Interviewer: The target is the flagellar FliJ protein from a Myxococcales bacterium.

Target sequence: MKRFRFRLSALLQVKTRNRQEAEQAFAACQRELLAGLDALGRLDERLQKGFTVHDPQMQRTEEAYLGRLRVQRQDQAQKVAQLQKQLQQASGAMMQAKREEESVLSLRDKAQEQWRRDALKEAQSTLDDMGYRAGI

Starting minibinder: SEEEDEEEVAEEIKELAKEVKKEAKKEAKKGDEDGEKPSPAAQFGDELADSLNVDKGAKGAGKAFDKALAKLSDKAKSKILSFLADYFQ

A model of the two together, with the target as the first chain:
């Protein structure tokens, strides 16, 4: 008796691995974006606190510090924007990998169902033949 | 490894393309198909073979399969599925 054998099993294995890798890449992008947003939030808090100074020399030092923080915040915001773009790309890659795997899984499921139907028909035909040969 | 897996995939798809073309020739001999246009099985087999030649090595074989499958109508997919059921036995 034959068992169902899916002759595209190596293809399916690769598609499953690709989907898993794409999911892992997406999760890594999510972690990076969350970390980037946390860093941006910390810079916003430091800018909000600022300094209050009446001494002109202390005011110049404070202004230089805040100027550097604003540059850092601008740079961090650009990094967050790039991470958001990377996340969208990783999401698209993950969805594509899922579709590719599902296509092959669907073929396997349909082929397996057809195999079951053919096996049932062959078993019924064998029983009919045995009844005919036994001198119906 | 990934390289060994891709080689196995390429071999699977090569054998599939060969068997699909063989089945398409059998159907043409029976006269069950209209001879004025290629059968869906012949188109699928040709697309797989052409894609394997263009996408050198095993790396492109999985993409070739996806591309060839996407070009088929639902009716053509059903016919190829029937062939695949026999191929998988």
């Amino acid at each position: 008796m034959k068992r169902f054998r899916f002759r595209l099993s190596a293809l399916l294995q690769v598609k499953t691995r690709n989907r898993q890798e794409a999911e892992q890449a997406f999760a890594a992008c999510q972690r990076e974006l969350l970390a980037g947003l946390d860093a941006l939030g910390r810079l916003d808090e430091r800018l909000q606190k600022g300094f209050t100074v009446h001494d002109p020399q202390m005011q110049r030092t404070e202004e230089a510090y805040l100027g550097r923080l604003r540059v850092q915040r601008q740079d961090q915001a650009q990094k967050v924007a790039q991470l958001q773009k990377q996340l969208q790309q990783a999401s698209g890659a993950m969805m594509q990998a899922k579709r590719e795997e599902e296509s092959v899984l669907s073929l396997r499921d349909k082929a397996q169902e057809q195999w079951r139907r053919d096996a049932l028909k062959e078993a019924q035909s064998t029983l009919d033949d045995m009844g005919y040969r036994a001198g119906i | 490894s990934e390289e060994e897996d891709e080689e196995e995939v390429a071999e699977e798809i090569k054998e599939l393309a060969k068997e699909v073309k063989k089945e398409a020739k059998k159907e043409a001999k029976k006269g069950d198909e209209d001879g004025e246009k290629p059968s869906p099985a012949a188109q699928f087999g040709d697309e797989l073979a052409d894609s394997l030649n263009v996408d050198k090595g095993a790396k492109g074989a999985g993409k070739a399969f996806d591309k060839a499958l996407a070009k088929l109508s639902d009716k053509a997919k059903s016919k190829i599925l029937s062939f695949l059921a026999d191929y998988f036995q």

Designer: All structures and outcomes here are computed, and none is confirmed by experiment.

Interviewer: Does F88L, in the binder's fourth helix, reduce predicted binding?

Designer: No, it greatly increases predicted binding, and this variant becomes the reference. Phenylalanine lies against the target's F4, F6, R7, L8 and A111. Leucine trades F4 and A111 for L107 and forms a backbone-to-backbone hydrogen bond with R7, while binder Q89 gains contacts with target F4, Q114 and the W115 backbone. The smaller hydrophobic side chain may let the helix end settle against the target's loop.

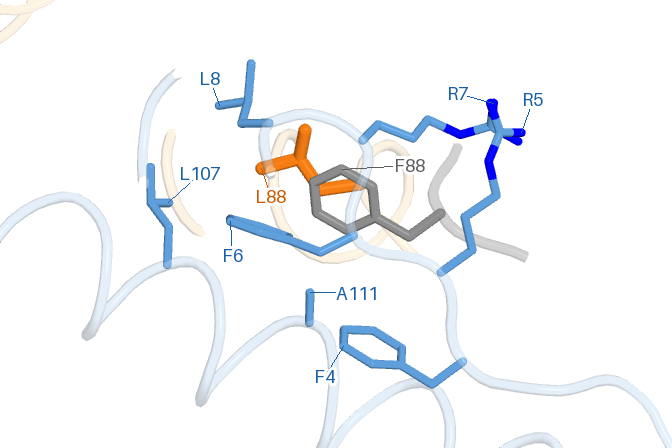
F88L beside target F6, R7, L8 and L107, with the old side chain gray, the new one orange and target residues blue. Throughout, dashed lines are the polar contacts of just the one model drawn; only those that persist from model to model count as bonds in the text.

Interviewer: Is modelled binding lost with L81I/L84A/L88V, all in that helix?

Designer: Yes, predicted binding declines sharply, so the reference stays. All three leucines touch target L107 in the reference, and the variant cannot be placed reliably. Shortening or reshaping them probably disrupts a shared hydrophobic patch, though no single substitution can be blamed.

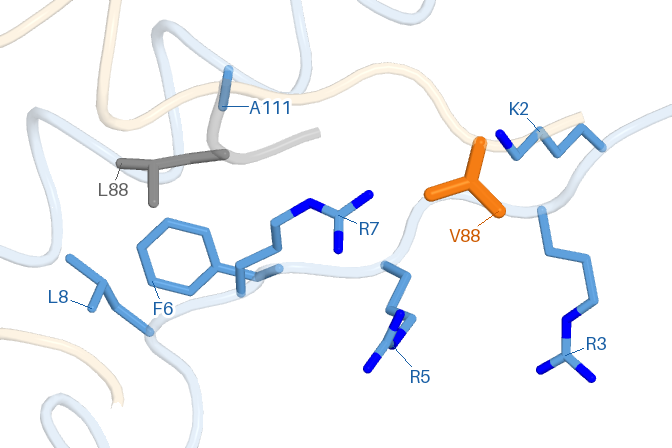
L88V laid onto the reference pose, near target F6, R7 and L8.

Interviewer: Is the L81Y variant predicted to bind more strongly?

Designer: Yes, it is, and it becomes the reference. Leucine meets target L107; tyrosine keeps that contact and reaches K110 too, although binder Q89 loses target Q114. The ring plausibly offers a broad surface for the lysine's hydrocarbon stem.

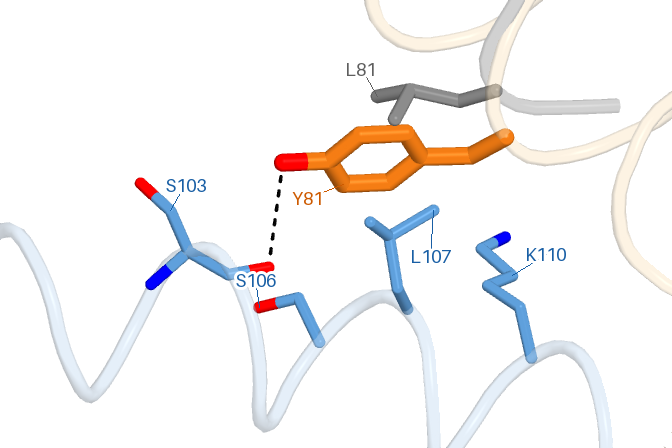
L81Y with target S103, S106, L107 and K110.

Interviewer: I'm tempted to drop F65W, in the third helix. Would that mean missing a better predicted binder?

Designer: No, drop it; computed binding declines. Both rings sit against target L8, L11 and L107, and binder Y81 even gains a hydrogen bond to target S103. The contacts don't explain the decline, though tryptophan may be too bulky here.

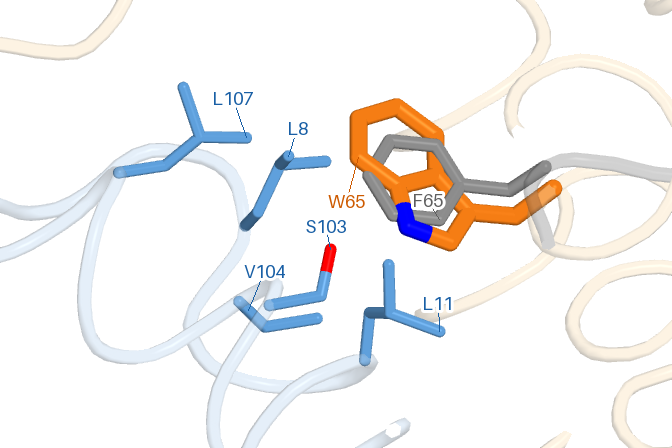
F65W among target L8, L11, V104 and L107.

Interviewer: Tell me whether A85M, in the fourth helix, affects predicted binding.

Designer: It seems to: predicted binding weakens, so alanine stays. Alanine touches target K110, and methionine adds L107 and A111. But binder Y81 loses target K110, and binder L88 loses its backbone bond to target R7. The longer side chain apparently makes room at its neighbors' expense.

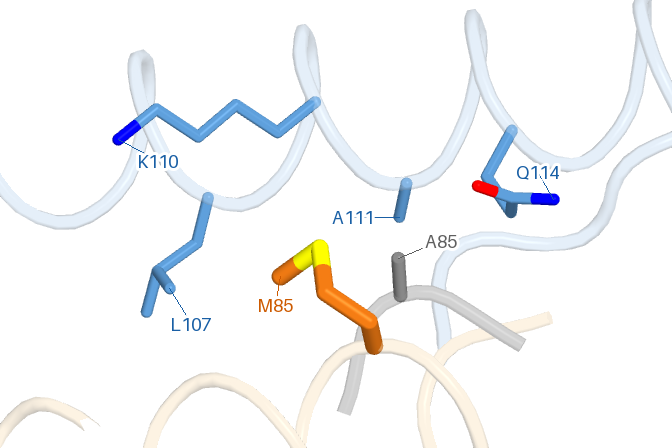
A85M with target L107, K110, A111 and Q114.

Interviewer: Does E12W/L16T/L88Y do anything to modelled binding at all?

Designer: Yes, it weakens it severely in the prediction, and the reference stands. No dependable pose emerges. In the first helix, tryptophan cannot reproduce binder E12's hydrogen bonds to the backbone of target S9, A10 and L11, while binder L16 only grazes target L8 to begin with. Tyrosine also puts a large ring back at 88. This trial cannot separate those effects.

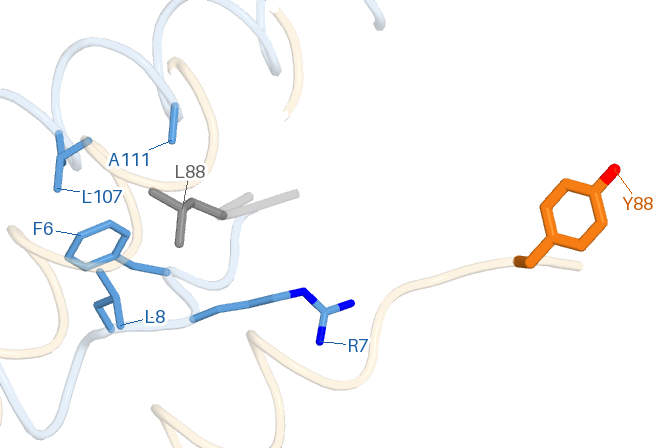
L88Y laid onto the reference pose, near target F6, R7, L8 and L107.

Interviewer: Does D5R, in the first helix, reduce expected binding?

Designer: No, predicted binding holds, and the reference keeps aspartate. Its salt bridge with target R17 gives way to arginine resting on target V14. Since even reversing the charge is tolerated, the bridge seems dispensable, or the new contact makes up for it.

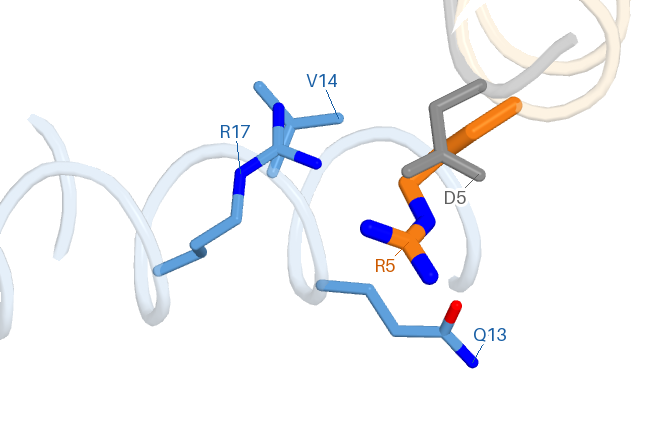
D5R with target Q13, V14 and R17.

Interviewer: Is computed binding lost with D86S, in the fourth helix?

Designer: No, it's predicted to be preserved, with no gain to carry forward. Aspartate sits near the target's similarly negative D118, whereas serine just brushes target Q114. Any repulsion it relieves is probably minor.

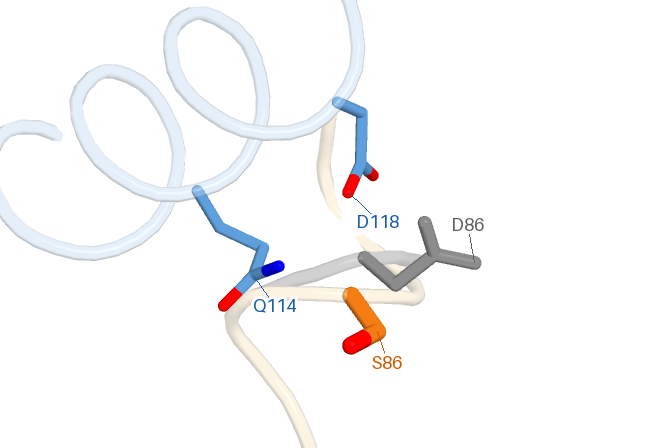
D86S with target Q114 and D118.

Interviewer: Is the L88N variant predicted to bind more strongly?

Designer: No, it's predicted to bind far more weakly, so leucine stays. Asparagine holds none of leucine's contacts with target F6, R7, L8 and L107. The binder shifts: its D66 loses a salt bridge with target K15, and its E19 gains one with target R7. Asparagine is close to leucine in size, which suggests that this site also needs a nonpolar side chain.

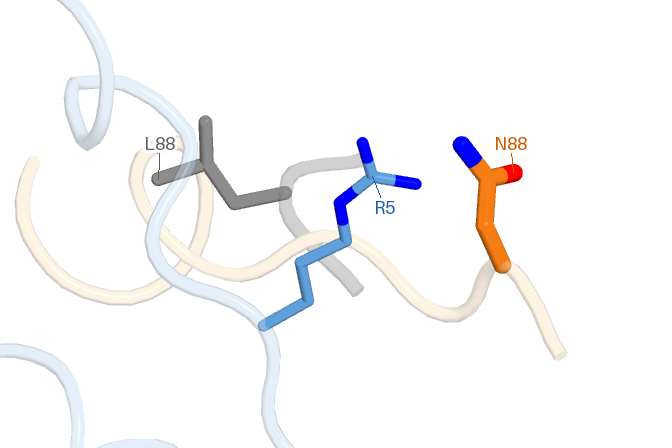
L88N near target R5, with the reference binder laid onto the new pose.

Interviewer: Would dropping E6Y, in the first helix, mean missing a better predicted binder?

Designer: No, it's expected to bind about the same, and the reference is unchanged. Glutamate only skims target V14, while tyrosine rests against it. That extra hydrophobic contact appears to add little.

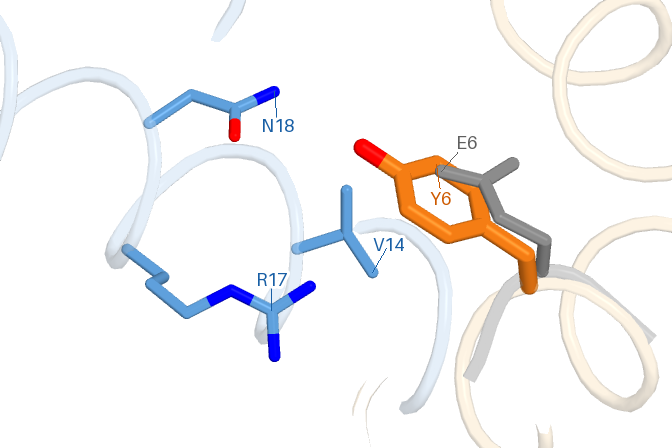
E6Y with target V14, R17 and N18.

Interviewer: Tell me whether F65N affects modelled binding.

Designer: It seems to: modelled binding weakens drastically, so phenylalanine stays. Its ring nestles among target L8, L11 and L107, and with asparagine the binder has no trustworthy placement. A small polar amide presumably cannot fill that leucine cluster. Given the tryptophan result, both size and hydrophobicity seem to matter.

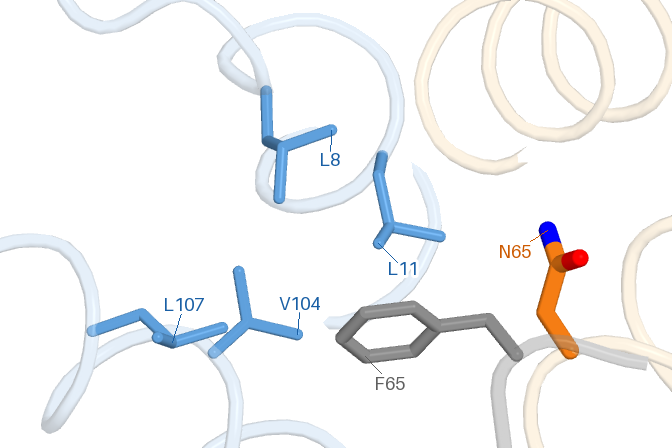
F65N laid onto the reference pose, among target L8, L11, V104 and L107.

Interviewer: Does D66H, next door, do anything to predicted binding?

Designer: Not really, it's computed to be neutral and isn't kept. Aspartate forms a salt bridge with target K15 but lies near the negative E100. Histidine touches both, and binder A85 picks up target A111. Losing an attraction and a repulsion together may cancel out.

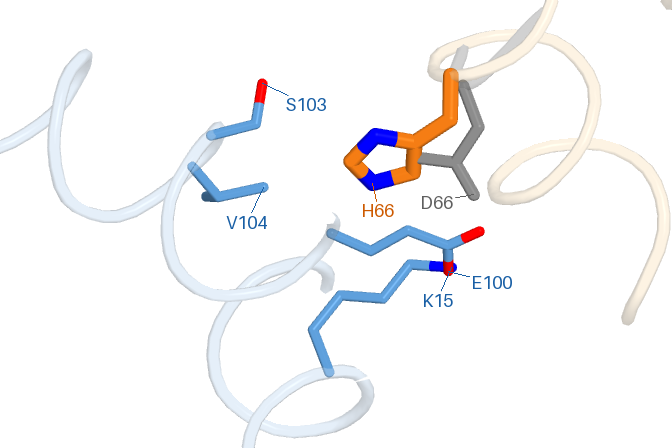
D66H with target K15 and E100.

Interviewer: With Y81 now in the binder, does L88F reduce predicted binding?

Designer: Yes, it reduces predicted binding greatly, so leucine remains. Phenylalanine spreads onto target F4, R5 and A111 but leaves L107, and its backbone bond moves from R7 to R5. Binder A85 also loses target K110, and binder Q89 loses target F4. How this residue sits seems to matter more than how much it touches.

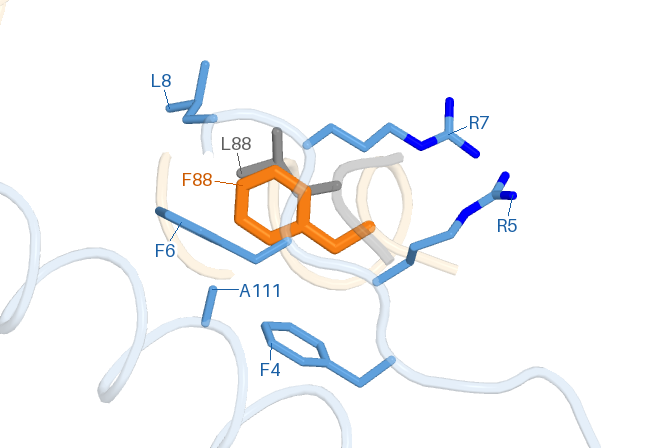
L88F near target F4, R5, R7 and A111, with the reference binder laid onto the new pose.

Interviewer: Is expected binding lost with Y81Q?

Designer: No, it's preserved in the prediction, and the reference keeps tyrosine. Glutamine gives up target L107 but retains K110, while binder Q89 gains target A111. Reaching K110, which the leucine replaced by tyrosine did not, may count for more than having a ring.

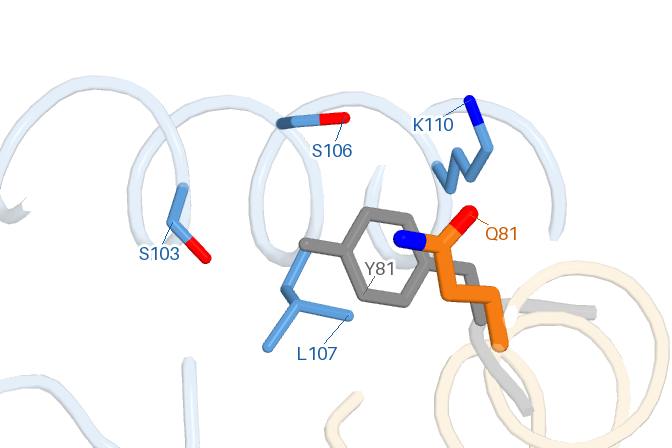
Y81Q with target S103, S106, L107 and K110.

Interviewer: Is E2K/D5E/L16I, all in the first helix, predicted to bind more strongly?

Designer: No, it's predicted to bind more weakly and is set aside. Lysine removes a like-charge pairing with target E21 but hardly reaches R17. Glutamate keeps the R17 salt bridge and adds target V14, which binder V9 loses. Isoleucine, like leucine, only grazes target L8. Binder Y81 and Q89 even gain hydrogen bonds, so the contacts offer no clear explanation.

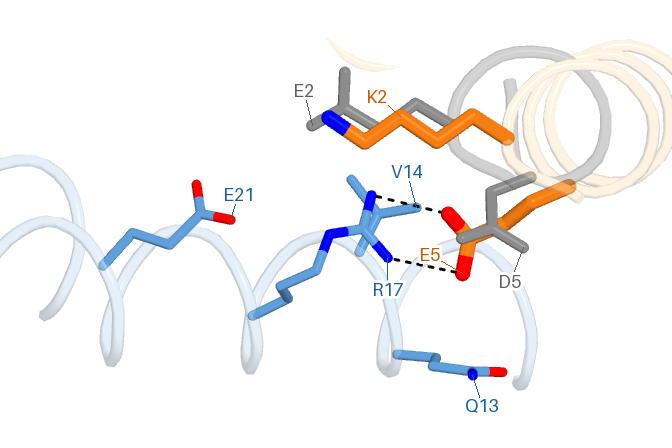
D5E and E2K with target Q13, V14, R17 and E21.

Interviewer: I'm tempted to drop D5L/V9A/G62I, in the first and third helices. Would that mean missing a better predicted binder?

Designer: Yes, keep it; it's predicted to bind better and becomes the reference. Leucine exchanges the salt bridge with target R17 for contacts with A10, Q13 and V14. Alanine keeps target A10 and L11 but loses V14, and isoleucine leans on target L11, which glycine scarcely reaches. Binder I13 also meets L11, while binder E2 touches target R17 and binder E6 forms a salt bridge with it. Better hydrophobic coverage of this target helix is a likely reason, but the credit belongs to the set.

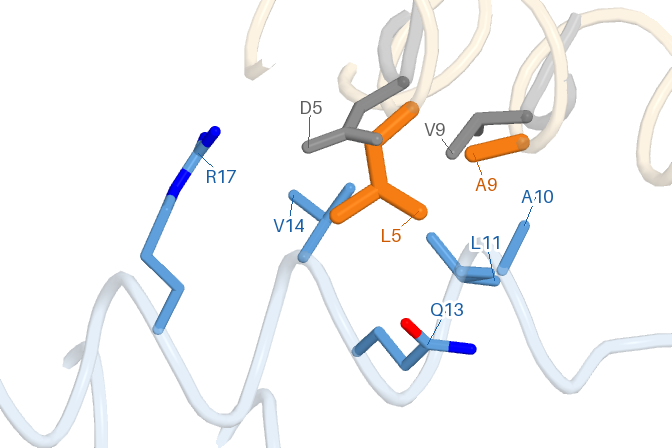
V9A and D5L with target A10, L11, Q13, V14 and R17.

Interviewer: Tell me whether E19D/S82D/Y87I, in the first and fourth helices, affects computed binding.

Designer: It doesn't appear to in the prediction, so the reference stands. Binder D19 and D82 form salt bridges with target R7 and K110, respectively, where there was little or no contact. Isoleucine keeps the backbone hydrogen bond to R7 but loses tyrosine's packing against it. The changes may offset each other, or the bridges may be worth little in water.

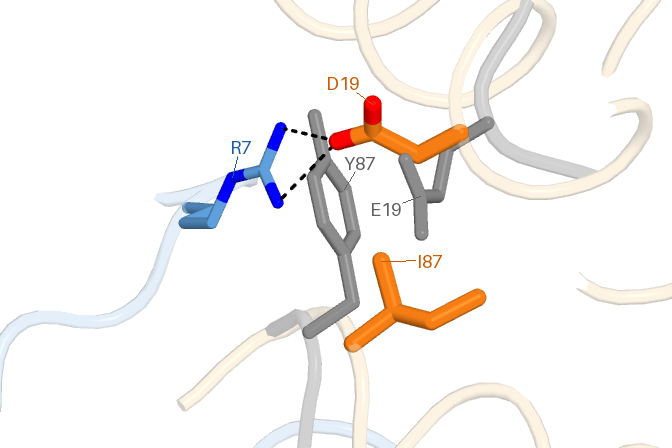
Y87I and E19D with target R7.

Interviewer: Which design comes out best overall?

Designer: The one carrying D5L/V9A/G62I/L81Y/F88L. It is predicted to bind far better than the start, with a confidently modelled interface.

Final sequence: SEEELEEEAAEEIKELAKEVKKEAKKEAKKGDEDGEKPSPAAQFGDELADSLNVDKGAKGAIKAFDKALAKLSDKAKSKIYSFLADYLQ

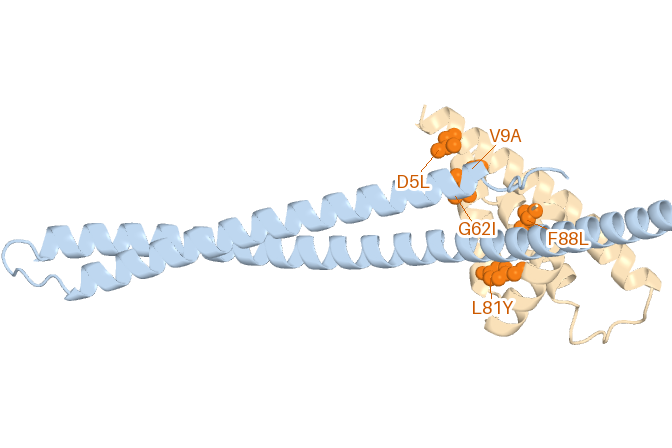
The whole final complex, with the target pale blue, the binder pale orange and the side chains that differ from the start as orange spheres.

Interviewer: So what does this target want from a binder?

Designer: The predictions favor well-fitted hydrophobic side chains against target L8, L11 and L107. The clearest preferences are phenylalanine at binder position 65 and leucine at 88, whose backbone also bonds to target R7. Nearby, they favor a residue at 81 that reaches target K110, such as tyrosine or glutamine, and a small alanine at 85.

Along target A10, L11 and V14, they favor binder L5, A9 and I62 as a group. Binder E12, with its hydrogen bonds to the target backbone, looks worth keeping, though no trial isolates it.

They argue against asparagine at 65 or 88, and against extra bulk such as tryptophan at 65, methionine at 85 or phenylalanine at 88. Variants that add salt bridges or relieve like charges around this core bring no predicted gain from that alone, so the fit of the hydrophobic side chains comes first.